Scientist: The target is an SMI1 / KNR4 family protein from Clostridium: MLDIEKRLNIKFPKEYIDFINNIDAINGKKIILLDEEENKVIKNFLSLDEEIEDSIIQIYNEYRNIMLEGVIPIATTEDEDYICLYYETDRENLLKVIIWSYELALDQYGEGMFSVSNSFSEFIEKLLIE

The starting design is a 90-residue minibinder: PNFGNISPEEKEKLKKKMARFYADQAEEMGLDIARMTPEEQRKALQAVMRKLRDSDPPTHKLMRMARANIPPQEMLAAVVAEAKRRKGLQ

Predicted structure:
């Protein structure tokens, strides 16, 4: 179990870990999240290393007062959105992948979450890598 | 970094200060917040943050940290109110 998983009390999907461990293979390429209404350009994936500026844990802690606890940010878009893993209360099962934006949020409980996919594997299937 | 433990009075002062900063940036960018629809207003605030991210990363991070304890709808309302105040609108 990774130290960050203990700190967040979650288990990252195996598919996410495999993806992030091989992220250098797509370094320098444009990554587009395909959506029927509006595509999103992914700017970067947040670091698992807790000591890196704007890492997963640092961004998670920064938004604790306005983001739900089960919402774990893993990437940013060029529109200043966060792509997040959203976990059920038990923290063992990923419920879905969502987009969260401060400016587009509807209330203080993070109701401005927009569903992307029901799994990380499905999320990956929606990526166009150029 | 005690933005998460500020009093309601301190939060209100911070919100007003941030609203003035957003309004200043919007004016520099030629964005007329007071005359926009709510959807356009939200996108305009997002554009301000994108500009700061690209041109002034330290200020962008400071703004991001400062607003993290301000509900987004309260922040938007404060920016809109400030923009209207500058135009003499109600």
């Amino acid at each position: 179990m990774l130290d960050i998983e203990k700190r967040l009390n979650i288990k990252f999907p195996k598919e996410y870990i495999d993806f992030i461990n091989n992220i250098d293979a797509i370094n320098g390429k444009k990554i587009i999240l395909l959506d029927e209404e509006e595509n999103k350009v992914i700017k970067n994936f947040l670091s698992l290393d807790e000591e890196i500026e704007d890492s997963i844990i640092q961004i998670y802690n920064e938004y604790r007062n306005i983001m739900l606890e089960g919402v774990i940010p893993i990437a940013t878009t060029e529109d200043e959105d966060y792509i997040c893993l959203y976990y059920e209360t038990d923290r063992e099962n990923l419920l879905k992948v969502i987009i969260w934006s401060y400016e587009l949020a509807l209330d203080q409980y993070g109701e401005g979450m927009f569903s992307v996919s029901n799994s990380f594997s499905e999320f990956i299937e929606k990526l166009l890598i150029e | 970094p005690n933005f998460g433990n500020i009093s309601p009075e301190e939060k209100e002062k911070l919100k007003k200060k941030m609203a003035r900063f957003y309004a200043d940036q919007a004016e520099e960018m030629g964005l007329d917040i007071a005359r926009m629809t709510p959807e356009e207003q939200r996108k305009a605030l997002q554009a301000v943050m994108r500009k700061l991210r690209d041109s002034d990363p330290p200020t962008h991070k400071l703004m991001r940290m400062a607003r993290a304890n301000i509900p987004p709808q309260e922040m938007l309302a404060a920016v809109v109110a400030e923009a209207k105040r500058r135009k003499g609108l109600q």

What is the site like?

Colleague: It is largely helical and rich in acidic residues, including the target's Asp54, Glu62, Asp79, Glu80 and Glu103, with Tyr102 and Leu106 offering nonpolar surface. The binder meets it mainly through its second, third and fourth helices. All structures and effects on binding here are computed, reflecting how a structure prediction model judges the interface, and none is measured.

Scientist: Take the binder's Arg67 to Tyr. This third-helix arginine forms a salt bridge with the target's Glu103 and lies against Tyr102, hydrogen bonding to it through the backbone.

Colleague: Predicted binding is much weaker, and the variant cannot be placed reliably on the target. Tyrosine could keep a backbone bond but cannot supply the charge, so the missing salt bridge is a likely cause.

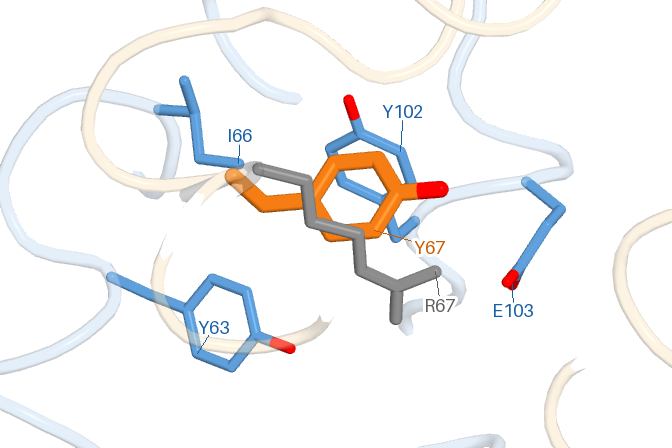
Arg67 to Tyr overlaid on the earlier pose, with the old side chain gray, the new one orange, and the target's Tyr63, Ile66, Tyr102 and Glu103 blue. In every panel, a dashed line is a polar contact in that particular model; a bond that most other predictions lack is treated as absent in the text.

Scientist: What about His60 to Arg, in the same helix? The histidine contacts the target's Glu80 and hydrogen bonds to it.

Colleague: The modelled interface improves, and this variant becomes the template. Arg60 only grazes Glu80, but the binder shifts. Its Phe3 now meets the target's Glu62, Asn5 bonds to Asn65, and Leu45 reaches Leu106, while its Gln46 gives up bonds to Asp79 and Asp81. The benefit seems to come from this repositioning, perhaps helped by extra positive charge near an acidic surface.

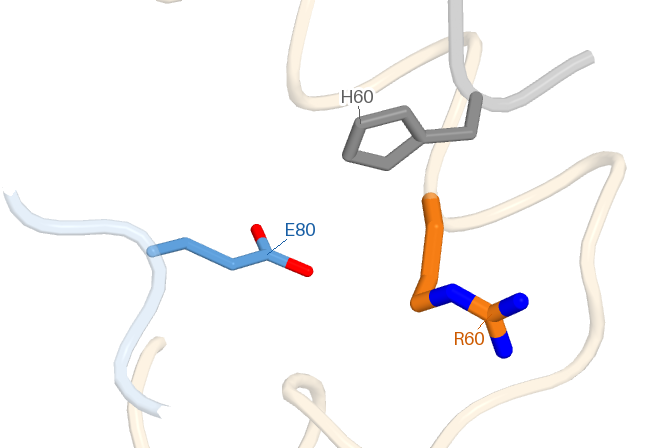
His60 to Arg beside the target's Glu80.

Scientist: Now Gln46 to Arg with Gln73 to Phe. Gln46, in the second helix, touches the target's Glu103 and bonds to its backbone. Gln73, in the fourth, bonds to the backbone of the target's Leu106.

Colleague: Predicted binding is essentially unchanged, so the template stays. Arg46 rests against the target's Glu103 and Leu104, and Phe73 against Tyr109. The new packing may offset the lost hydrogen bonds, though the separate effects are unknown.

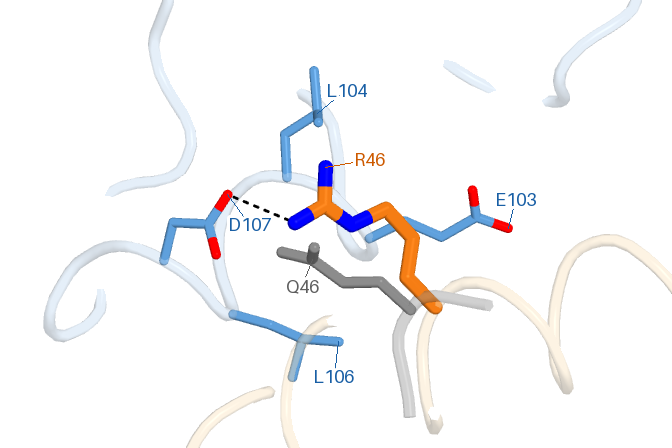
Gln46 to Arg near the target's Glu103, Leu104, Leu106 and Asp107.

Scientist: How does Leu45 to Lys fare? That second-helix leucine sits against the target's Leu106.

Colleague: It brings a large predicted loss, with no dependable binding arrangement. Lysine probably puts a charge where two nonpolar side chains shield each other from water. Even on an acidic target, a positive residue needs a suitable local partner.

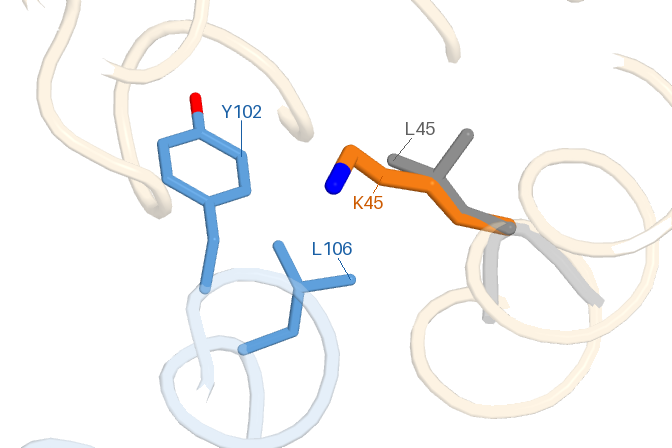
Leu45 to Lys overlaid on the earlier pose, near the target's Tyr102 and Leu106.

Scientist: And Ile70 to Ser, in the loop before the fourth helix? Its backbone hydrogen bonds to the target's Tyr102.

Colleague: Predicted binding is reduced. Ser70 keeps that bond, and elsewhere the binder's Gly4 backbone replaces Asn5 in bonding to the target's Asn65. The contacts don't readily explain the decline, although isoleucine's bulk may help support the loop.

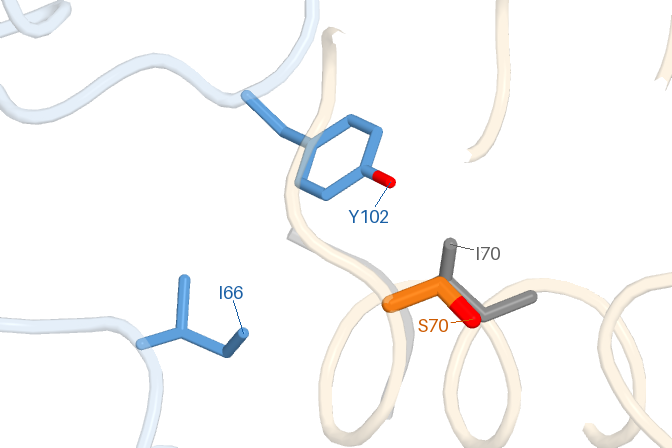
Ile70 to Ser beside the target's Ile66 and Tyr102.

Scientist: Consider Arg42 to Ala with Ala66 to Ser. Arg42, in the second helix, leans on the target's Leu106, while Ala66, in the third, just brushes Tyr102.

Colleague: The modelled interface deteriorates sharply. Neither new residue holds a consistent contact, the binder moves, and its Asn5 loses the bond to the target's Asn65. Removing arginine's long, charged side chain could be responsible, but so could making position 66 polar.

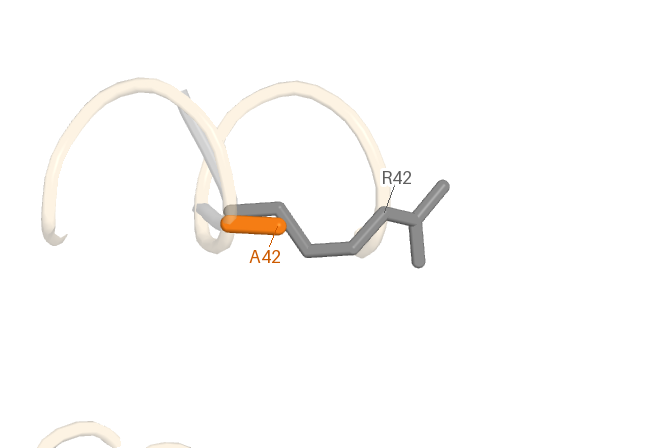
Arg42 to Ala with the old binder overlaid on the new pose, and no target residue near enough to draw.

Scientist: What happens with Leu45 to Phe and Ile70 to Val? The leucine contacts the target's Leu106, and the isoleucine makes the backbone bond to Tyr102.

Colleague: Together they are predicted to destabilize the complex. Both contacts persist, and the binder's Leu76 also reaches Leu106, but its Asn5 and Gln73 lose their bonds to the target's Asn65 and Leu106. Both substitutions stay nonpolar, so shape may matter, though neither can be singled out.

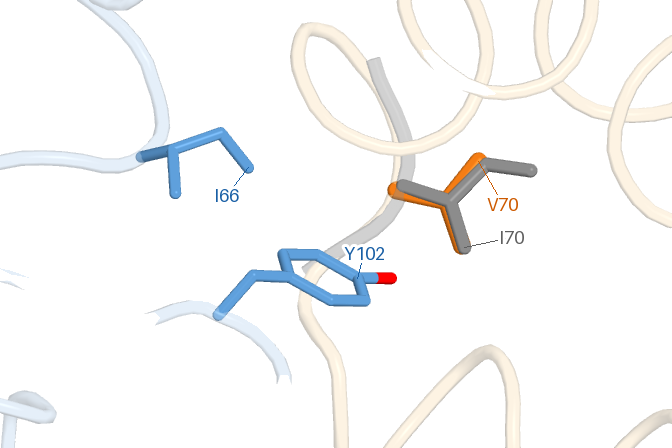
Ile70 to Val beside the target's Ile66 and Tyr102.

Scientist: Then Arg53 to Leu, in the second helix. The arginine forms salt bridges with the target's Asp79 and Glu103, and also lies along Asp79 and bonds to its backbone.

Colleague: Predicted binding is far weaker, and no trustworthy pose emerges. Leucine's side chain can neither pair with carboxylates nor donate a hydrogen bond, so it probably leaves this acidic cluster without a key partner.

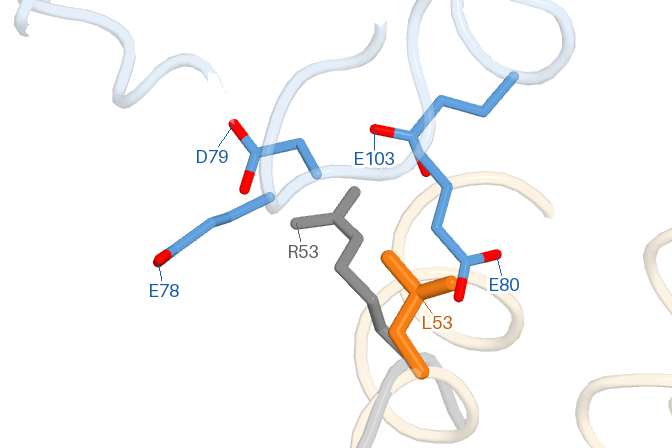
Arg53 to Leu overlaid on the earlier pose, among the target's Glu78, Asp79, Glu80 and Glu103.

Scientist: What of Ala68 to Phe? This third-helix alanine nestles against the target's Glu62 and Tyr63.

Colleague: The predicted loss is large. Phe68 touches the same residues, while the binder's Asn5 no longer bonds to the target's Asn65. A methyl group seems to fit here, whereas a ring may crowd the surfaces without finding new partners.

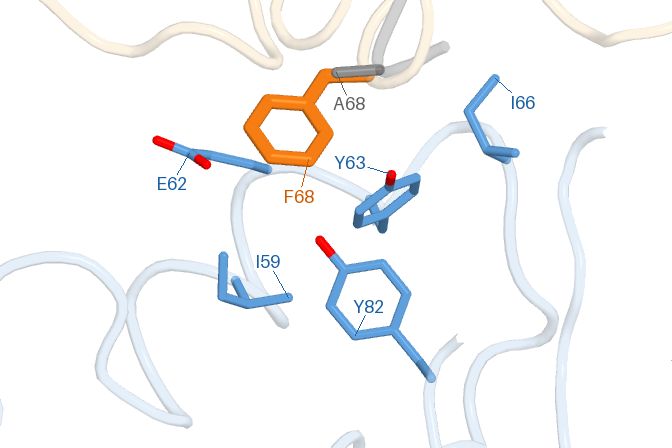
Ala68 to Phe near the target's Ile59, Glu62, Tyr63, Ile66 and Tyr82.

Scientist: How about Pro72 to Ile, in the fourth helix? The proline rests on the target's Tyr102, Ala105 and Leu106.

Colleague: Predicted binding stays about level, and the proline is retained. Ile72 keeps Tyr102 and Leu106 but drops Ala105. The binder's Leu76 gains contact with Leu106 as Gln73 loses its bond there. Another modest nonpolar side chain can apparently cover this patch.

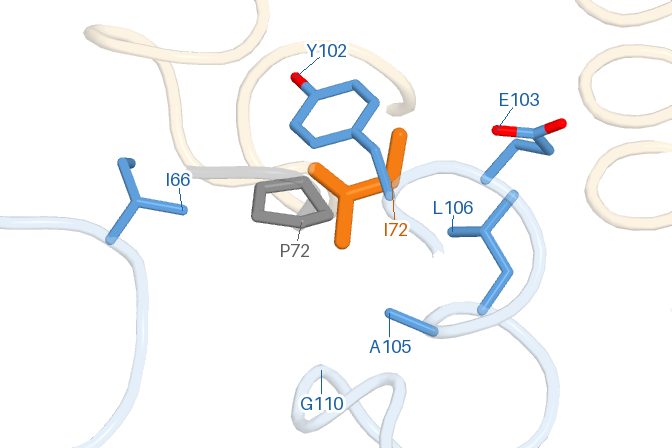
Pro72 to Ile near the target's Ile66, Tyr102, Glu103, Ala105, Leu106 and Gly110.

Scientist: Suppose we take Arg53 to Tyr, replacing the arginine that bridges the target's Asp79 and Glu103.

Colleague: Predicted binding is greatly reduced, and the binder's placement is uncertain. Tyrosine is large and can donate a hydrogen bond, yet like leucine it is neutral. Both results suggest that arginine's positive charge matters here.

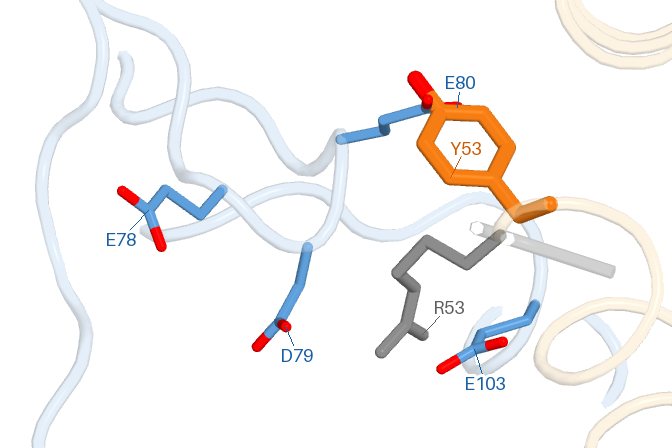
Arg53 to Tyr overlaid on the earlier pose, among the target's Glu78, Asp79, Glu80 and Glu103.

Scientist: What does Met49 to Lys do? This second-helix methionine lies across the target's Tyr102 and Glu103.

Colleague: It is predicted to destabilize the complex severely, leaving no convincing pose. The nearby glutamate might seem to invite lysine, but methionine probably occupies a sheltered spot by the tyrosine ring, where burying a charge is costly.

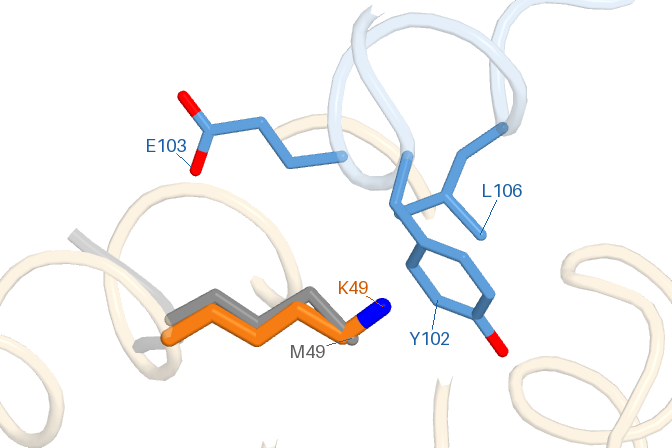
Met49 to Lys overlaid on the earlier pose, near the target's Tyr102, Glu103 and Leu106.

Scientist: And Met49 to Asn, at that same spot against the target's Tyr102 and Glu103?

Colleague: Predicted binding is weaker, though less drastically than with lysine. Asn49 touches Glu103 but no longer Tyr102. The binder's Arg50 loses its salt bridge to Glu103, while its Arg42 picks up the target's Asp107. Both replacements suggest a need for nonpolar reach toward the ring.

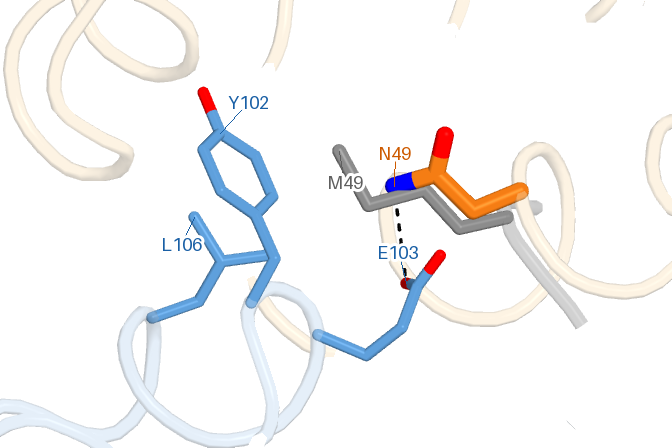
Met49 to Asn near the target's Tyr102, Glu103 and Leu106.

Scientist: Take Phe3 to Tyr with Arg35 to His, both in loops. Phe3 contacts the target's Glu62, and Arg35 has no regular partner on the target.

Colleague: This is a predicted gain, and both substitutions enter the template. Tyr3 still lies against Glu62, and His35 has no lasting contact either. A hydroxyl may suit these polar surroundings, but the contacts neither explain the gain nor show which substitution provides it.

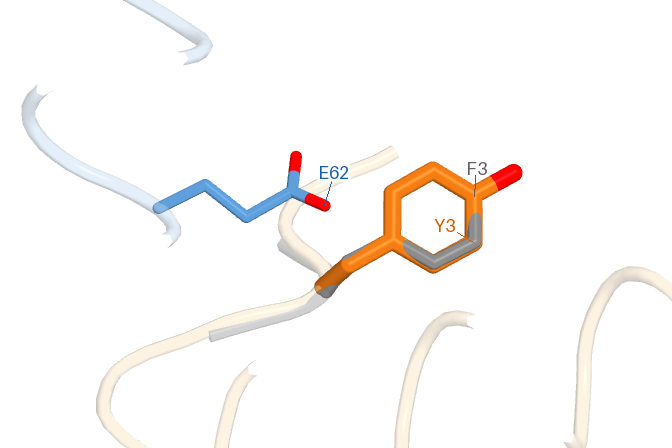
Phe3 to Tyr beside the target's Glu62.

Scientist: What about Asp54 to Glu in a binder loop, with Met63 to Arg in the third helix? Neither original residue consistently touches the target.

Colleague: Predicted binding is about the same, so neither is adopted. Glu54 remains unengaged, while Arg63 forms a salt bridge with the target's Glu80. The binder's Gln46 gains contact with Leu106 and Arg67 with Glu80, but its Gln73 loses a bond to the Ala105 backbone. These changes may cancel.

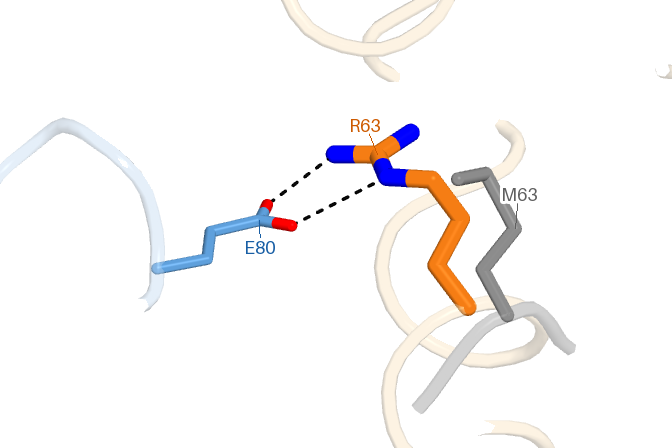
Met63 to Arg beside the target's Glu80.

Scientist: How do Leu45 to Tyr and Ala66 to Glu fare? Leu45 sits against the target's Leu106, and Ala66 skims Tyr102.

Colleague: The modelled interface deteriorates markedly. Tyr45 keeps the Leu106 contact and Glu66 hydrogen bonds to Tyr102. The binder's Arg50 and Ala68 gain contacts with Glu103 and Tyr63, but its Pro72 leaves Ala105 and Gln73 loses its bond to Leu106. A bulkier residue at 45 could displace the fourth helix, or Glu66 could be repelled by the acidic surface; the pair doesn't separate these possibilities.

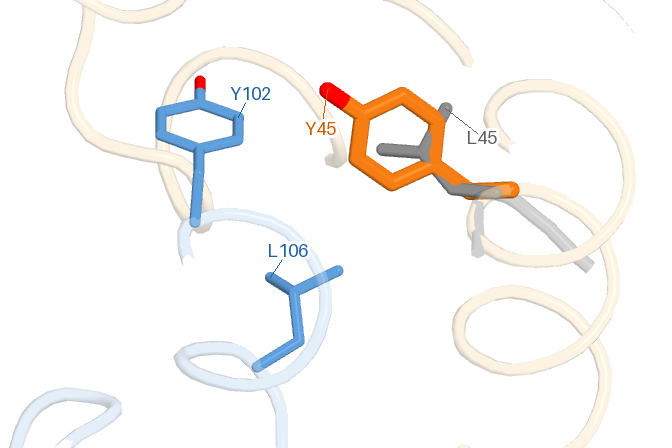
Leu45 to Tyr near the target's Tyr102 and Leu106.

Scientist: And Ser7 to Pro, in a binder loop, alongside Met63 to Arg? Neither the serine nor the methionine has a persistent target contact.

Colleague: There is no appreciable change in predicted binding, and the template is kept. Pro7 stays out of regular contact, and Arg63 again pairs with the target's Glu80. That bridge may add little because the binder's Arg67 already engages the same glutamate.

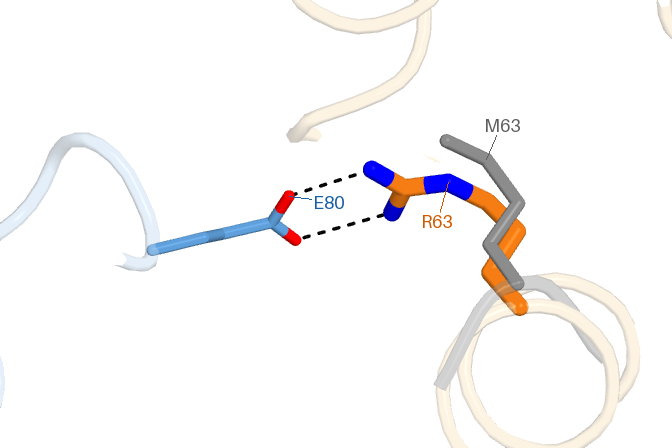
Met63 to Arg next to the target's Glu80.

Scientist: Which design comes out best overall?

Colleague: The one carrying His60 to Arg, Phe3 to Tyr and Arg35 to His. Its predicted binding is much stronger than the starting design's, and its interface is modelled with confidence. Its sequence is: PNYGNISPEEKEKLKKKMARFYADQAEEMGLDIAHMTPEEQRKALQAVMRKLRDSDPPTRKLMRMARANIPPQEMLAAVVAEAKRRKGLQ

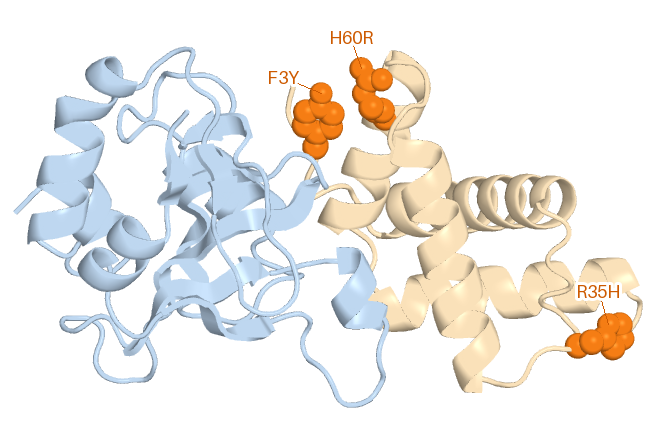
The final complex, with the target pale blue, the binder pale orange, and side chains that differ from the start as orange spheres.

Scientist: So what does this target want from a binder?

Colleague: The predictions favor arginines facing its acidic residues, around a closely fitted nonpolar patch. The binder's Arg53 bridges the target's Asp79 and Glu103, and its Arg67 pairs with Glu80 while lying against Tyr102. The binder's Arg50 and Arg64 add bridges, to Glu103 and to Asp54 and Glu62 respectively, though neither is varied. Arginine is also preferred to histidine at binder position 60, apparently through its effect on the pose.

For the target's Tyr102 and Leu106, the predictions favor methionine at binder position 49, leucine at 45, isoleucine at 70, and proline or isoleucine at 72, with a small alanine at 68 against Glu62. At the edges, the binder's Tyr3 meets Glu62, Asn5 bonds to Asn65, and Gln73 bonds to the backbone around Leu106.

They argue against neutral replacements for the binder's Arg53 or Arg67, lysine at 45 or 49, short polar residues at 49 or 70, and a bulky ring at 68. Positive charge is favored where it serves an acidic partner without disrupting the nonpolar fit, and an extra salt bridge alone need not improve predicted binding.